The starting design was a 77-residue minibinder against an Lrp/AsnC family transcriptional regulator from the DPANN group.

Starting design: SDDDEDELIVMDIENLDPELLAALLGALYILNNDDDPERALAVARRALRLARRAGDERAQEIARQLIRVIRRRMRRS

Target: MLLNKSAMVMCGCITMKAYVQVSLDSAREKEVLEKLQSLPEVIDVHILFGEWDMIAKIDLPNPEELGSFVIDKIRSLPGVKLTSTMVIAK

Modelled complex:
């Protein structure tokens, strides 16, 4: 169903999915991309052109884990300047 | 398909008051995972009231968008 790096995804109707746009310090793009791709909760990462540098699709089991993941695992990465999270409403 | 009906809600996770964030995300969770849009609507309306009391215009916009999405879901079910 979904390309999923995490055993935390149980089924499509029990999880919360979001896109996170990420702006970066220019010197760390490769490092941040590789780090994001390594995280089990990150389904896909794409490079963007414009005011945002990357967009990651994430999948987490509940609101608390989604909120803490963005703050603790994405925003905290060295090189990440700003994030904007768009939660999917089905 | 489900993608055609999906909507994206910009959630200011980094800057919202934790109580407001919990309410908004909670309503989304109910909408996405439970077949209980009336409960999701009640939670979203509570979030709107909290946002108004706090004077947080961004949180009010998010809550209004969420209410609109929930009500559209109710009409389609």
């Amino acid at each position: 169903m979904l390309l999923n790096k995490s055993a935390m995804v149980m089924c499509g109707c029990i999880t919360m999915k979001a896109y996170v746009q990420v702006s970066l310090d220019s010197a760390r793009e490769k490092e941040v991309l590789e780090k994001l791709q390594s995280l089990p909760e990150v389904i896909d990462v794409h490079i963007l052109f414009g005011e945002w540098d990357m967009i990651a699709k994430i999948d987490l089991p509940n609101p608390e884990e989604l909120g803490s993941f963005v703050i603790d695992k994405i925003r905290s990465l060295p090189g990440v300047k700003l994030t904007s999270t768009m939660v999917i409403a089905k | 398909s489900d993608d055609d009906e999906d909507e994206l809600i910009v959630m200011d996770i980094e800057n919202l008051d934790p109580e407001l964030l919990a309410a908004l995300l909670g309503a989304l969770y109910i909408l996405n995972n439970d077949d209980d849009p009336e409960r999701a609507l009640a939670v979203a309306r509570r979030a709107l009231r909290l946002a108004r009391r706090a004077g947080d215009e961004r949180a009010q916009e998010i809550a209004r968008q969420l209410i609109r999405v929930i009500r559209r879901r109710m009409r389609r079910s």

The binder's Glu7, Ile9 and Met11 paired through backbone hydrogen bonds with the target strand at Ala89, Val87 and Thr85. The loop after the binder's strand reached target Val70 and Arg75, while its first helix lay across target Met16, Pro63 and Val87. All structures and effects described here were computed predictions, not measurements.

The first mutant had glutamate in place of Asp6, a loop residue resting against target Ile88 and Lys90. The replacement was predicted to be harmless but no help, and was not kept. Glutamate carried the same charge and touched the same residues.

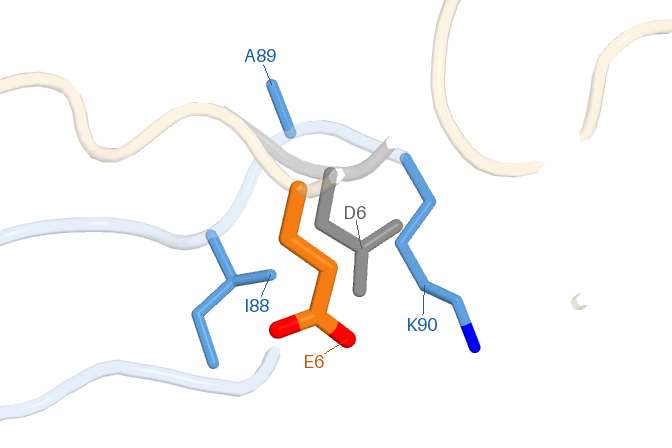
Glutamate (orange) in place of Asp6 (gray), with target Ile88, Ala89 and Lys90 (blue). In every panel, a dashed line is a polar contact in that particular model; the discussion ignores those that don't recur across predictions.

Leucine in place of Val10 changed a strand residue that only grazed target Ser84, Thr85 and Met86. Affinity was expected to stay level, and valine remained. Leucine hardly engaged them either, so extra hydrophobic bulk apparently added little.

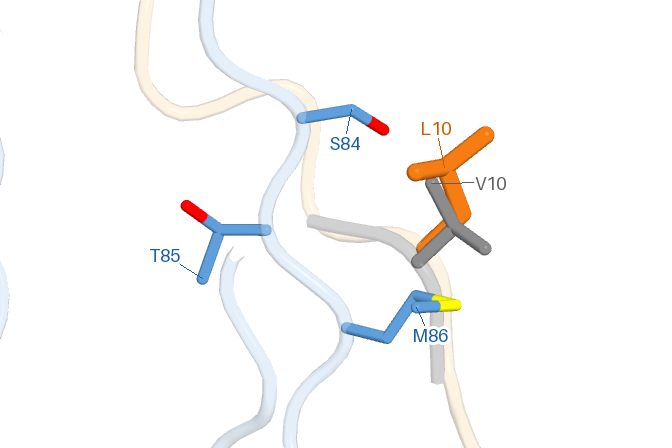
Leucine in place of Val10, with target Ser84, Thr85 and Met86.

The next mutant put glutamate in place of Asp6, valine in place of Glu7, tyrosine in place of Leu25 and glutamine in place of Tyr29. The first two positions met the target's C-terminal end; both helix positions touched target Pro63. It was expected to be a weaker binder and was dropped. It could not be placed reliably, perhaps because helix packing was disturbed.

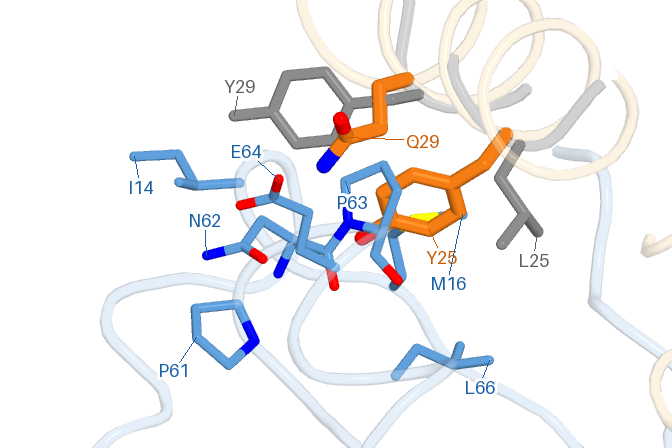
Tyrosine in place of Leu25 and glutamine in place of Tyr29, overlaid on the baseline pose near target Met16 and Pro63.

Arginine in place of Val10 revisited the loose contact with the target strand. It was expected to enhance affinity and became the baseline. Arginine hydrogen-bonded to target Gln21 and Ser84 and lay against Met86. Its long stem and polar tip probably suited this mixed surface, where valine and leucine offered no side-chain hydrogen bonds.

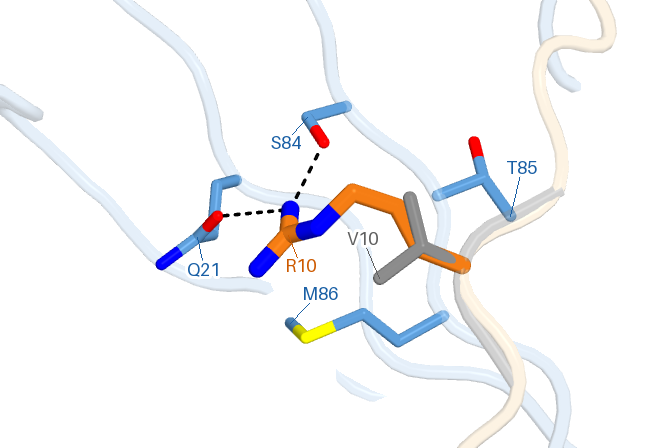
Arginine in place of Val10, with target Gln21, Ser84 and Met86.

Glutamate in place of Leu25 altered the helix where it met target Met16 and Pro63. This was predicted to be very harmful, and leucine stayed. No dependable binding mode emerged, plausibly because burying a charge against nonpolar side chains is costly.

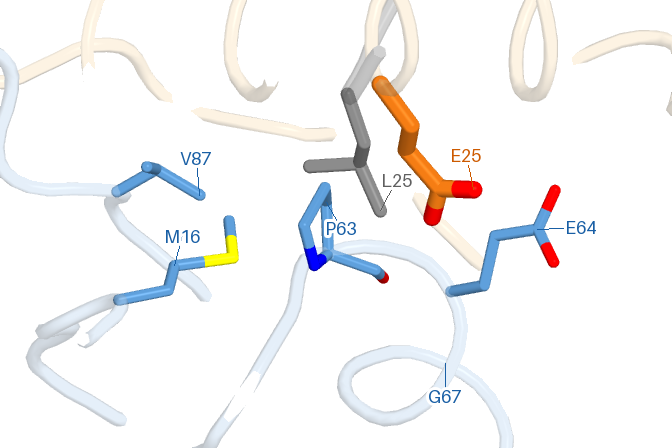
Glutamate in place of Leu25, with target Met16, Pro63 and Val87.

Another mutant combined aspartate in place of Glu7, glutamine in place of Arg10 and glutamine in place of Leu28. On the target, Glu7 paired with Ala89, Arg10 bonded to Gln21 and Ser84, and Leu28 covered Val87 and Ala89. Expected to be a much weaker binder, it was discarded. Its placement was uncertain; losing either arginine's reach or leucine's nonpolar surface could have contributed.

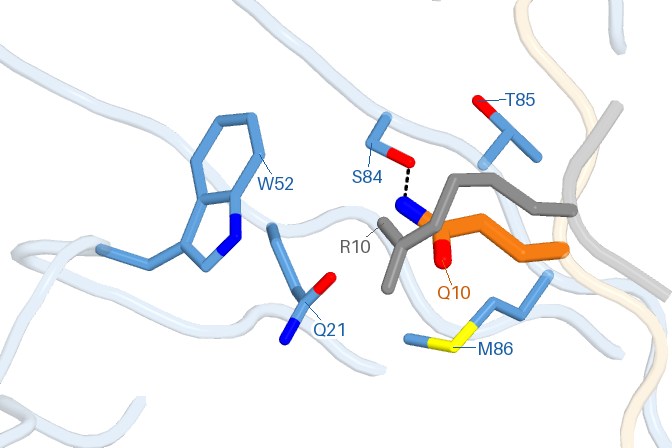
Glutamine in place of Arg10, with target Gln21, Trp52 and Ser84.

Valine in place of Leu8 came with valine in place of Arg10 and glutamine in place of Asn32. Besides arginine's hydrogen bonds, these positions supplied Leu8's packing against target Tyr19, Met86 and Ile88, and Asn32's bonds to the target backbone at Ile88 and Lys90. The set was expected to reduce affinity sharply and was rejected. No convincing complex formed, possibly because the shorter strand side chains gave up too much contact.

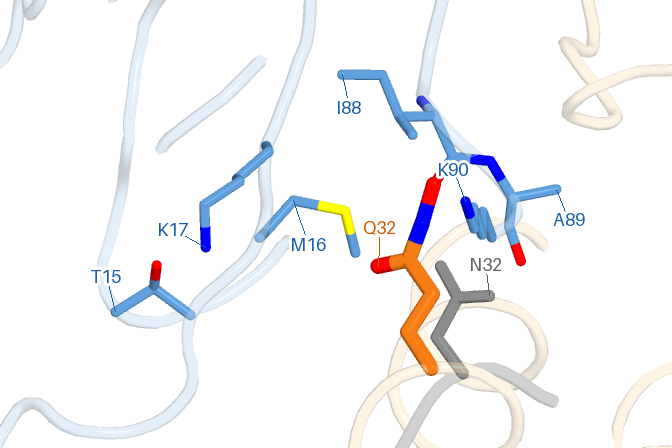
Glutamine in place of Asn32, with target Ile88, Ala89 and Lys90.

Valine in place of Met11 changed the loop residue that paired with target Thr85 and touched Val87. It was predicted to be helpful and joined the baseline. The contacts were unchanged and did not explain the gain, though beta-branched valine may have favored an extended backbone.

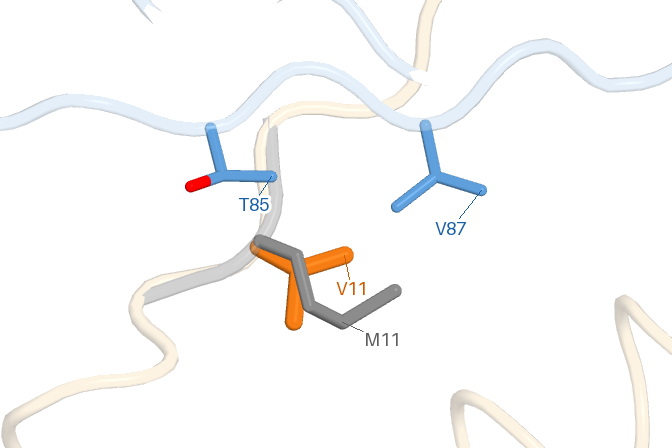
Valine in place of Met11, with target Thr85 and Val87.

Next came aspartate in place of Glu14, lysine in place of Asn15, isoleucine in place of Leu28 and aspartate in place of Tyr29. On the target, Glu14 engaged Arg75 and Thr83, Leu28 covered Val87 and Ala89, and Tyr29 touched Ile14, Met16, Asn62 and Pro63; binder Asn15 had no lasting partner. The mutant was expected to be a stronger binder, and all four were carried forward. Asp14 preserved the salt bridge to target Arg75, Ile28 additionally reached target Met16, and Val11 gained packing against target Thr85. Asp29 retained only target Pro63, and Lys15 stayed free. Better nonpolar packing may have outweighed the losses, but no replacement was isolated.

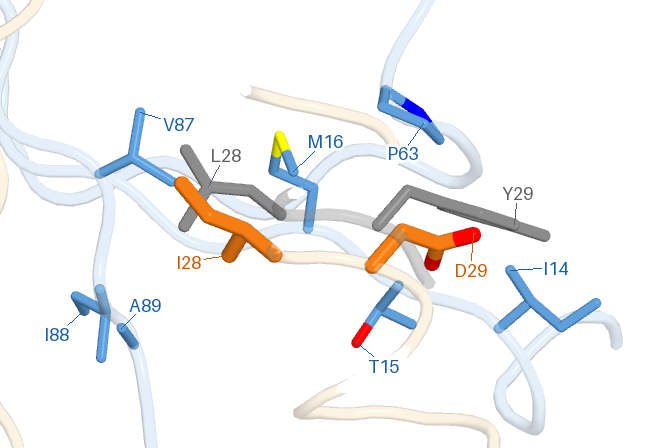
Aspartate in place of Tyr29 and isoleucine in place of Leu28, with target Met16, Pro63 and Val87.

Isoleucine in place of Asp6, methionine in place of Glu7 and histidine in place of Arg10 affected contacts with the target's C-terminal end and its Gln21, Ser84 and Met86. Together they were predicted to be very harmful, so the baseline stood. Histidine retained target Ser84 and Met86 but missed Gln21, and binder Ile9, Val11 and Asn32 lost some packing. Histidine's shorter reach was one possible cause.

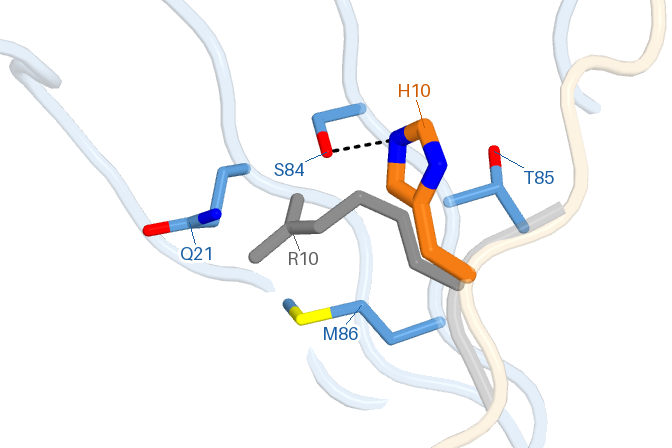
Histidine in place of Arg10, with target Gln21, Ser84 and Met86.

A further mutant had glutamine in place of Asp6, methionine in place of Leu25 and glutamate in place of Asn32. Asp6 and Asn32 met target Ile88 and Lys90, while Leu25 now nestled among target Met16, Pro63, Leu66 and Val87. It was expected to be a far weaker binder and was set aside. Its position was unresolved. Glutamate's inability to donate hydrogen bonds as asparagine does may have mattered.

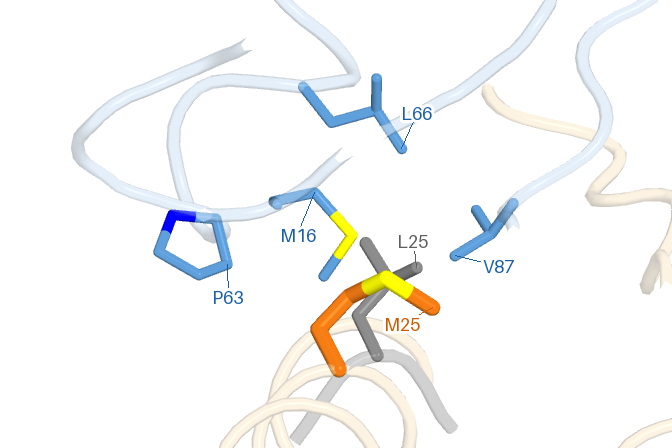
Methionine in place of Leu25, with target Met16, Pro63, Leu66 and Val87.

Glutamate in place of Asp6 returned, alongside methionine in place of Leu50 and lysine in place of Arg73. Asp6 touched target Ile88 and Lys90, Leu50 in the second helix lacked a target partner, and Arg73 in the third bonded to target Lys90's backbone. The combination was expected to enhance affinity and became the baseline. Lys73 kept that bond and also leaned on target Lys90, while Asn32 lost its packing there. Since Glu6 alone had been neutral earlier, lysine was a plausible but unproven contributor.

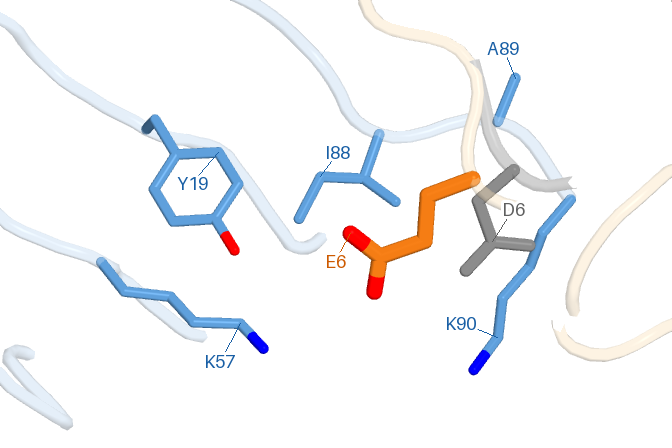
Glutamate in place of Asp6, with target Tyr19, Lys57, Ile88 and Lys90.

Lysine in place of Arg39 changed a second-helix residue with no persistent target contact. It was predicted to be harmless, though not adopted. Lysine also stayed clear of the target, and Val11's loss of packing against target Thr85 apparently cost little.

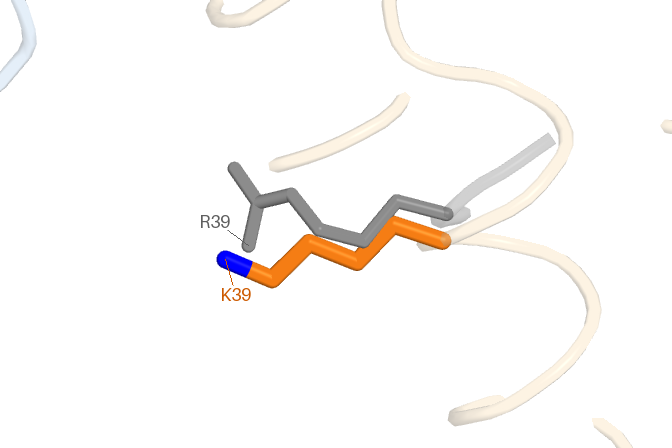
Lysine in place of Arg39, with no target residue nearby.

Arginine in place of Gly55 added a charged side chain to a loop outside the interface. Expected affinity barely moved, and glycine stayed. The arginine found no partner, probably being too distant.

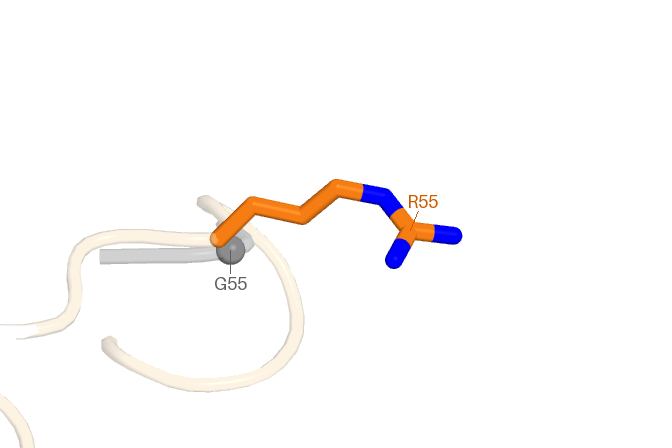
Arginine in place of Gly55, with no target residue nearby.

Leucine in place of Pro37 altered another second-helix position away from the target. This was predicted to be neutral and was left out. Leucine likewise made no lasting contact.

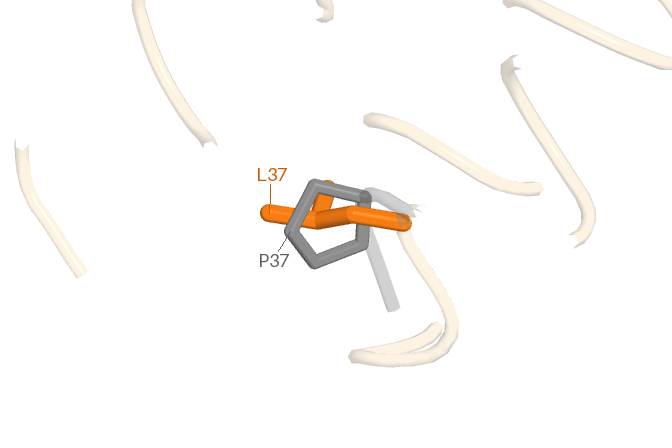
Leucine in place of Pro37, with no target residue nearby.

Aspartate in place of Glu7, valine in place of Ile9 and serine in place of Asp29 shortened three side chains. The strand pair bonded to target Ala89 and Val87, and Asp29 touched target Pro63. The mutant was expected to be a much weaker binder and was dropped. Backbone pairing survived, but Val9 lacked isoleucine's packing against target Ala89 and Ser29 only brushed the target, suggesting that pairing alone was insufficient.

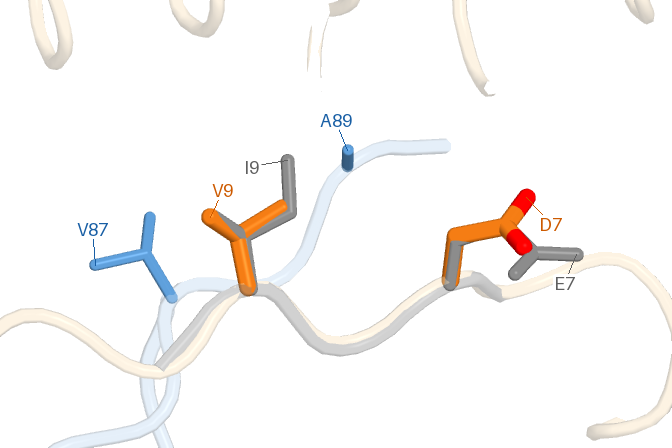
Valine in place of Ile9 and aspartate in place of Glu7, with target Val87 and Ala89.

Leucine in place of Ile13 reshaped the loop residue lying against target Gly67, Val70 and Thr85. It was predicted to be harmless without being helpful, so isoleucine remained. Leucine met the same residues, and the patch seemed to accept either shape.

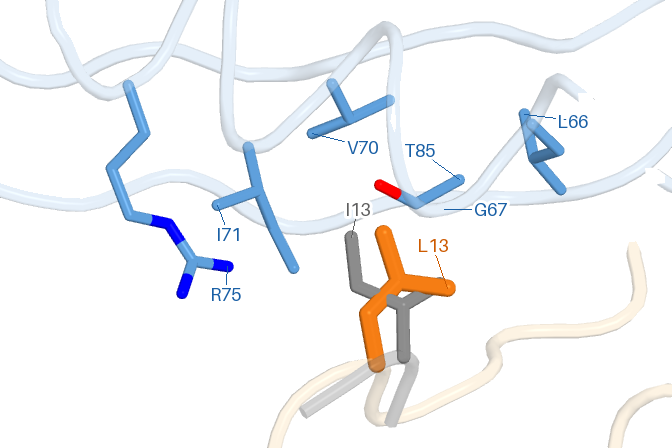
Leucine in place of Ile13, with target Gly67, Val70 and Thr85.

Valine in place of Ile9, histidine in place of Ile13 and glutamine in place of Asn32 changed contacts with, respectively, the target's Val87 and Ala89, its Val70 patch and its C-terminal backbone. They were expected to reduce affinity greatly and were rejected. No reliable arrangement was found. Polar histidine may have suited the patch poorly, although both other replacements had also appeared in mutants predicted to be much weaker.

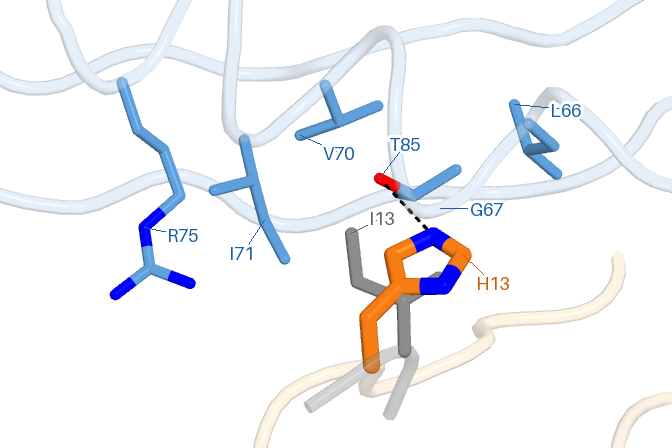
Histidine in place of Ile13, with target Gly67, Val70 and Ile71.

Methionine in place of Ile9 changed the strand residue that paired with target Val87 and touched Ala89. It was predicted to be harmful, and isoleucine stayed. The backbone bond held, but packing against target Ala89 disappeared, as did Val11's against target Thr85 and Leu25's against target Leu66. Flexible methionine probably supported this cluster less well.

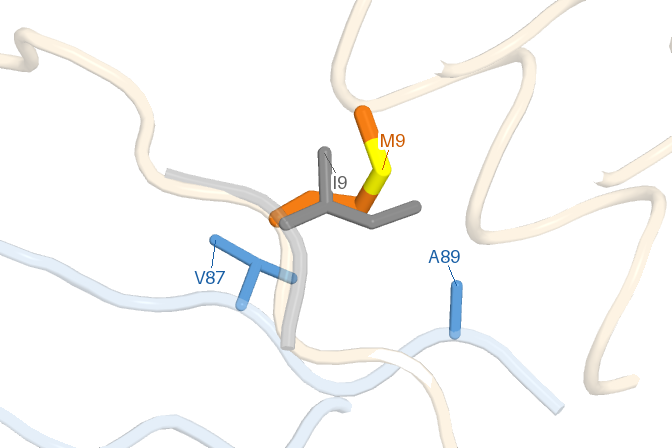
Methionine in place of Ile9, with target Val87 and Ala89.

The best design carried Glu6, Arg10, Val11, Asp14, Lys15, Ile28, Asp29, Met50 and Lys73, and was expected to be a far stronger binder than the start, with a confidently predicted interface.

Final design: SDDDEEELIRVDIDKLDPELLAALLGAIDILNNDDDPERALAVARRALRMARRAGDERAQEIARQLIRVIRRKMRRS

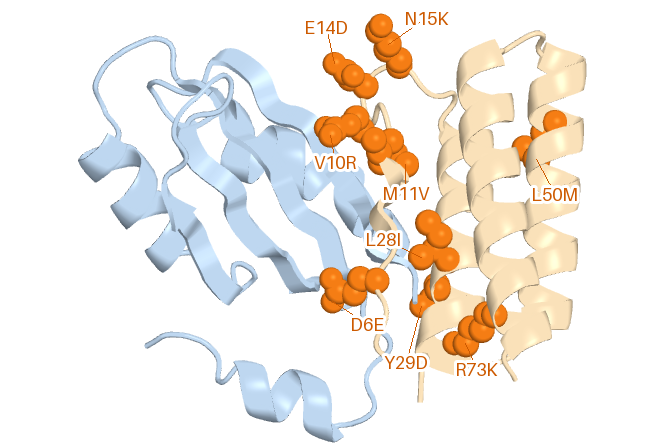
The final complex, with the target pale blue, the binder pale orange and side chains differing from the start as orange spheres.

The predictions favored a binder whose residues 7 to 11 paired with the target strand from Thr85 to Ala89, with leucine at 8, isoleucine at 9, valine at 11 and an arginine at 10 reaching target Gln21 and Ser84. They favored isoleucine or leucine at 13 against target Val70, and aliphatic side chains at 25 and 28 over target Met16 and Val87. Around this core, the preferred design held an acid at 14 for target Arg75, and Asn32 and a basic residue at 73 for the target's C-terminal backbone. The predictions argued against glutamate at 25 and methionine at 9. Valine at 9, polar residues at 13 or 28, and replacements of Glu7 or Asn32 also looked risky, though only combinations tested them. Single replacements away from the interface brought no predicted benefit.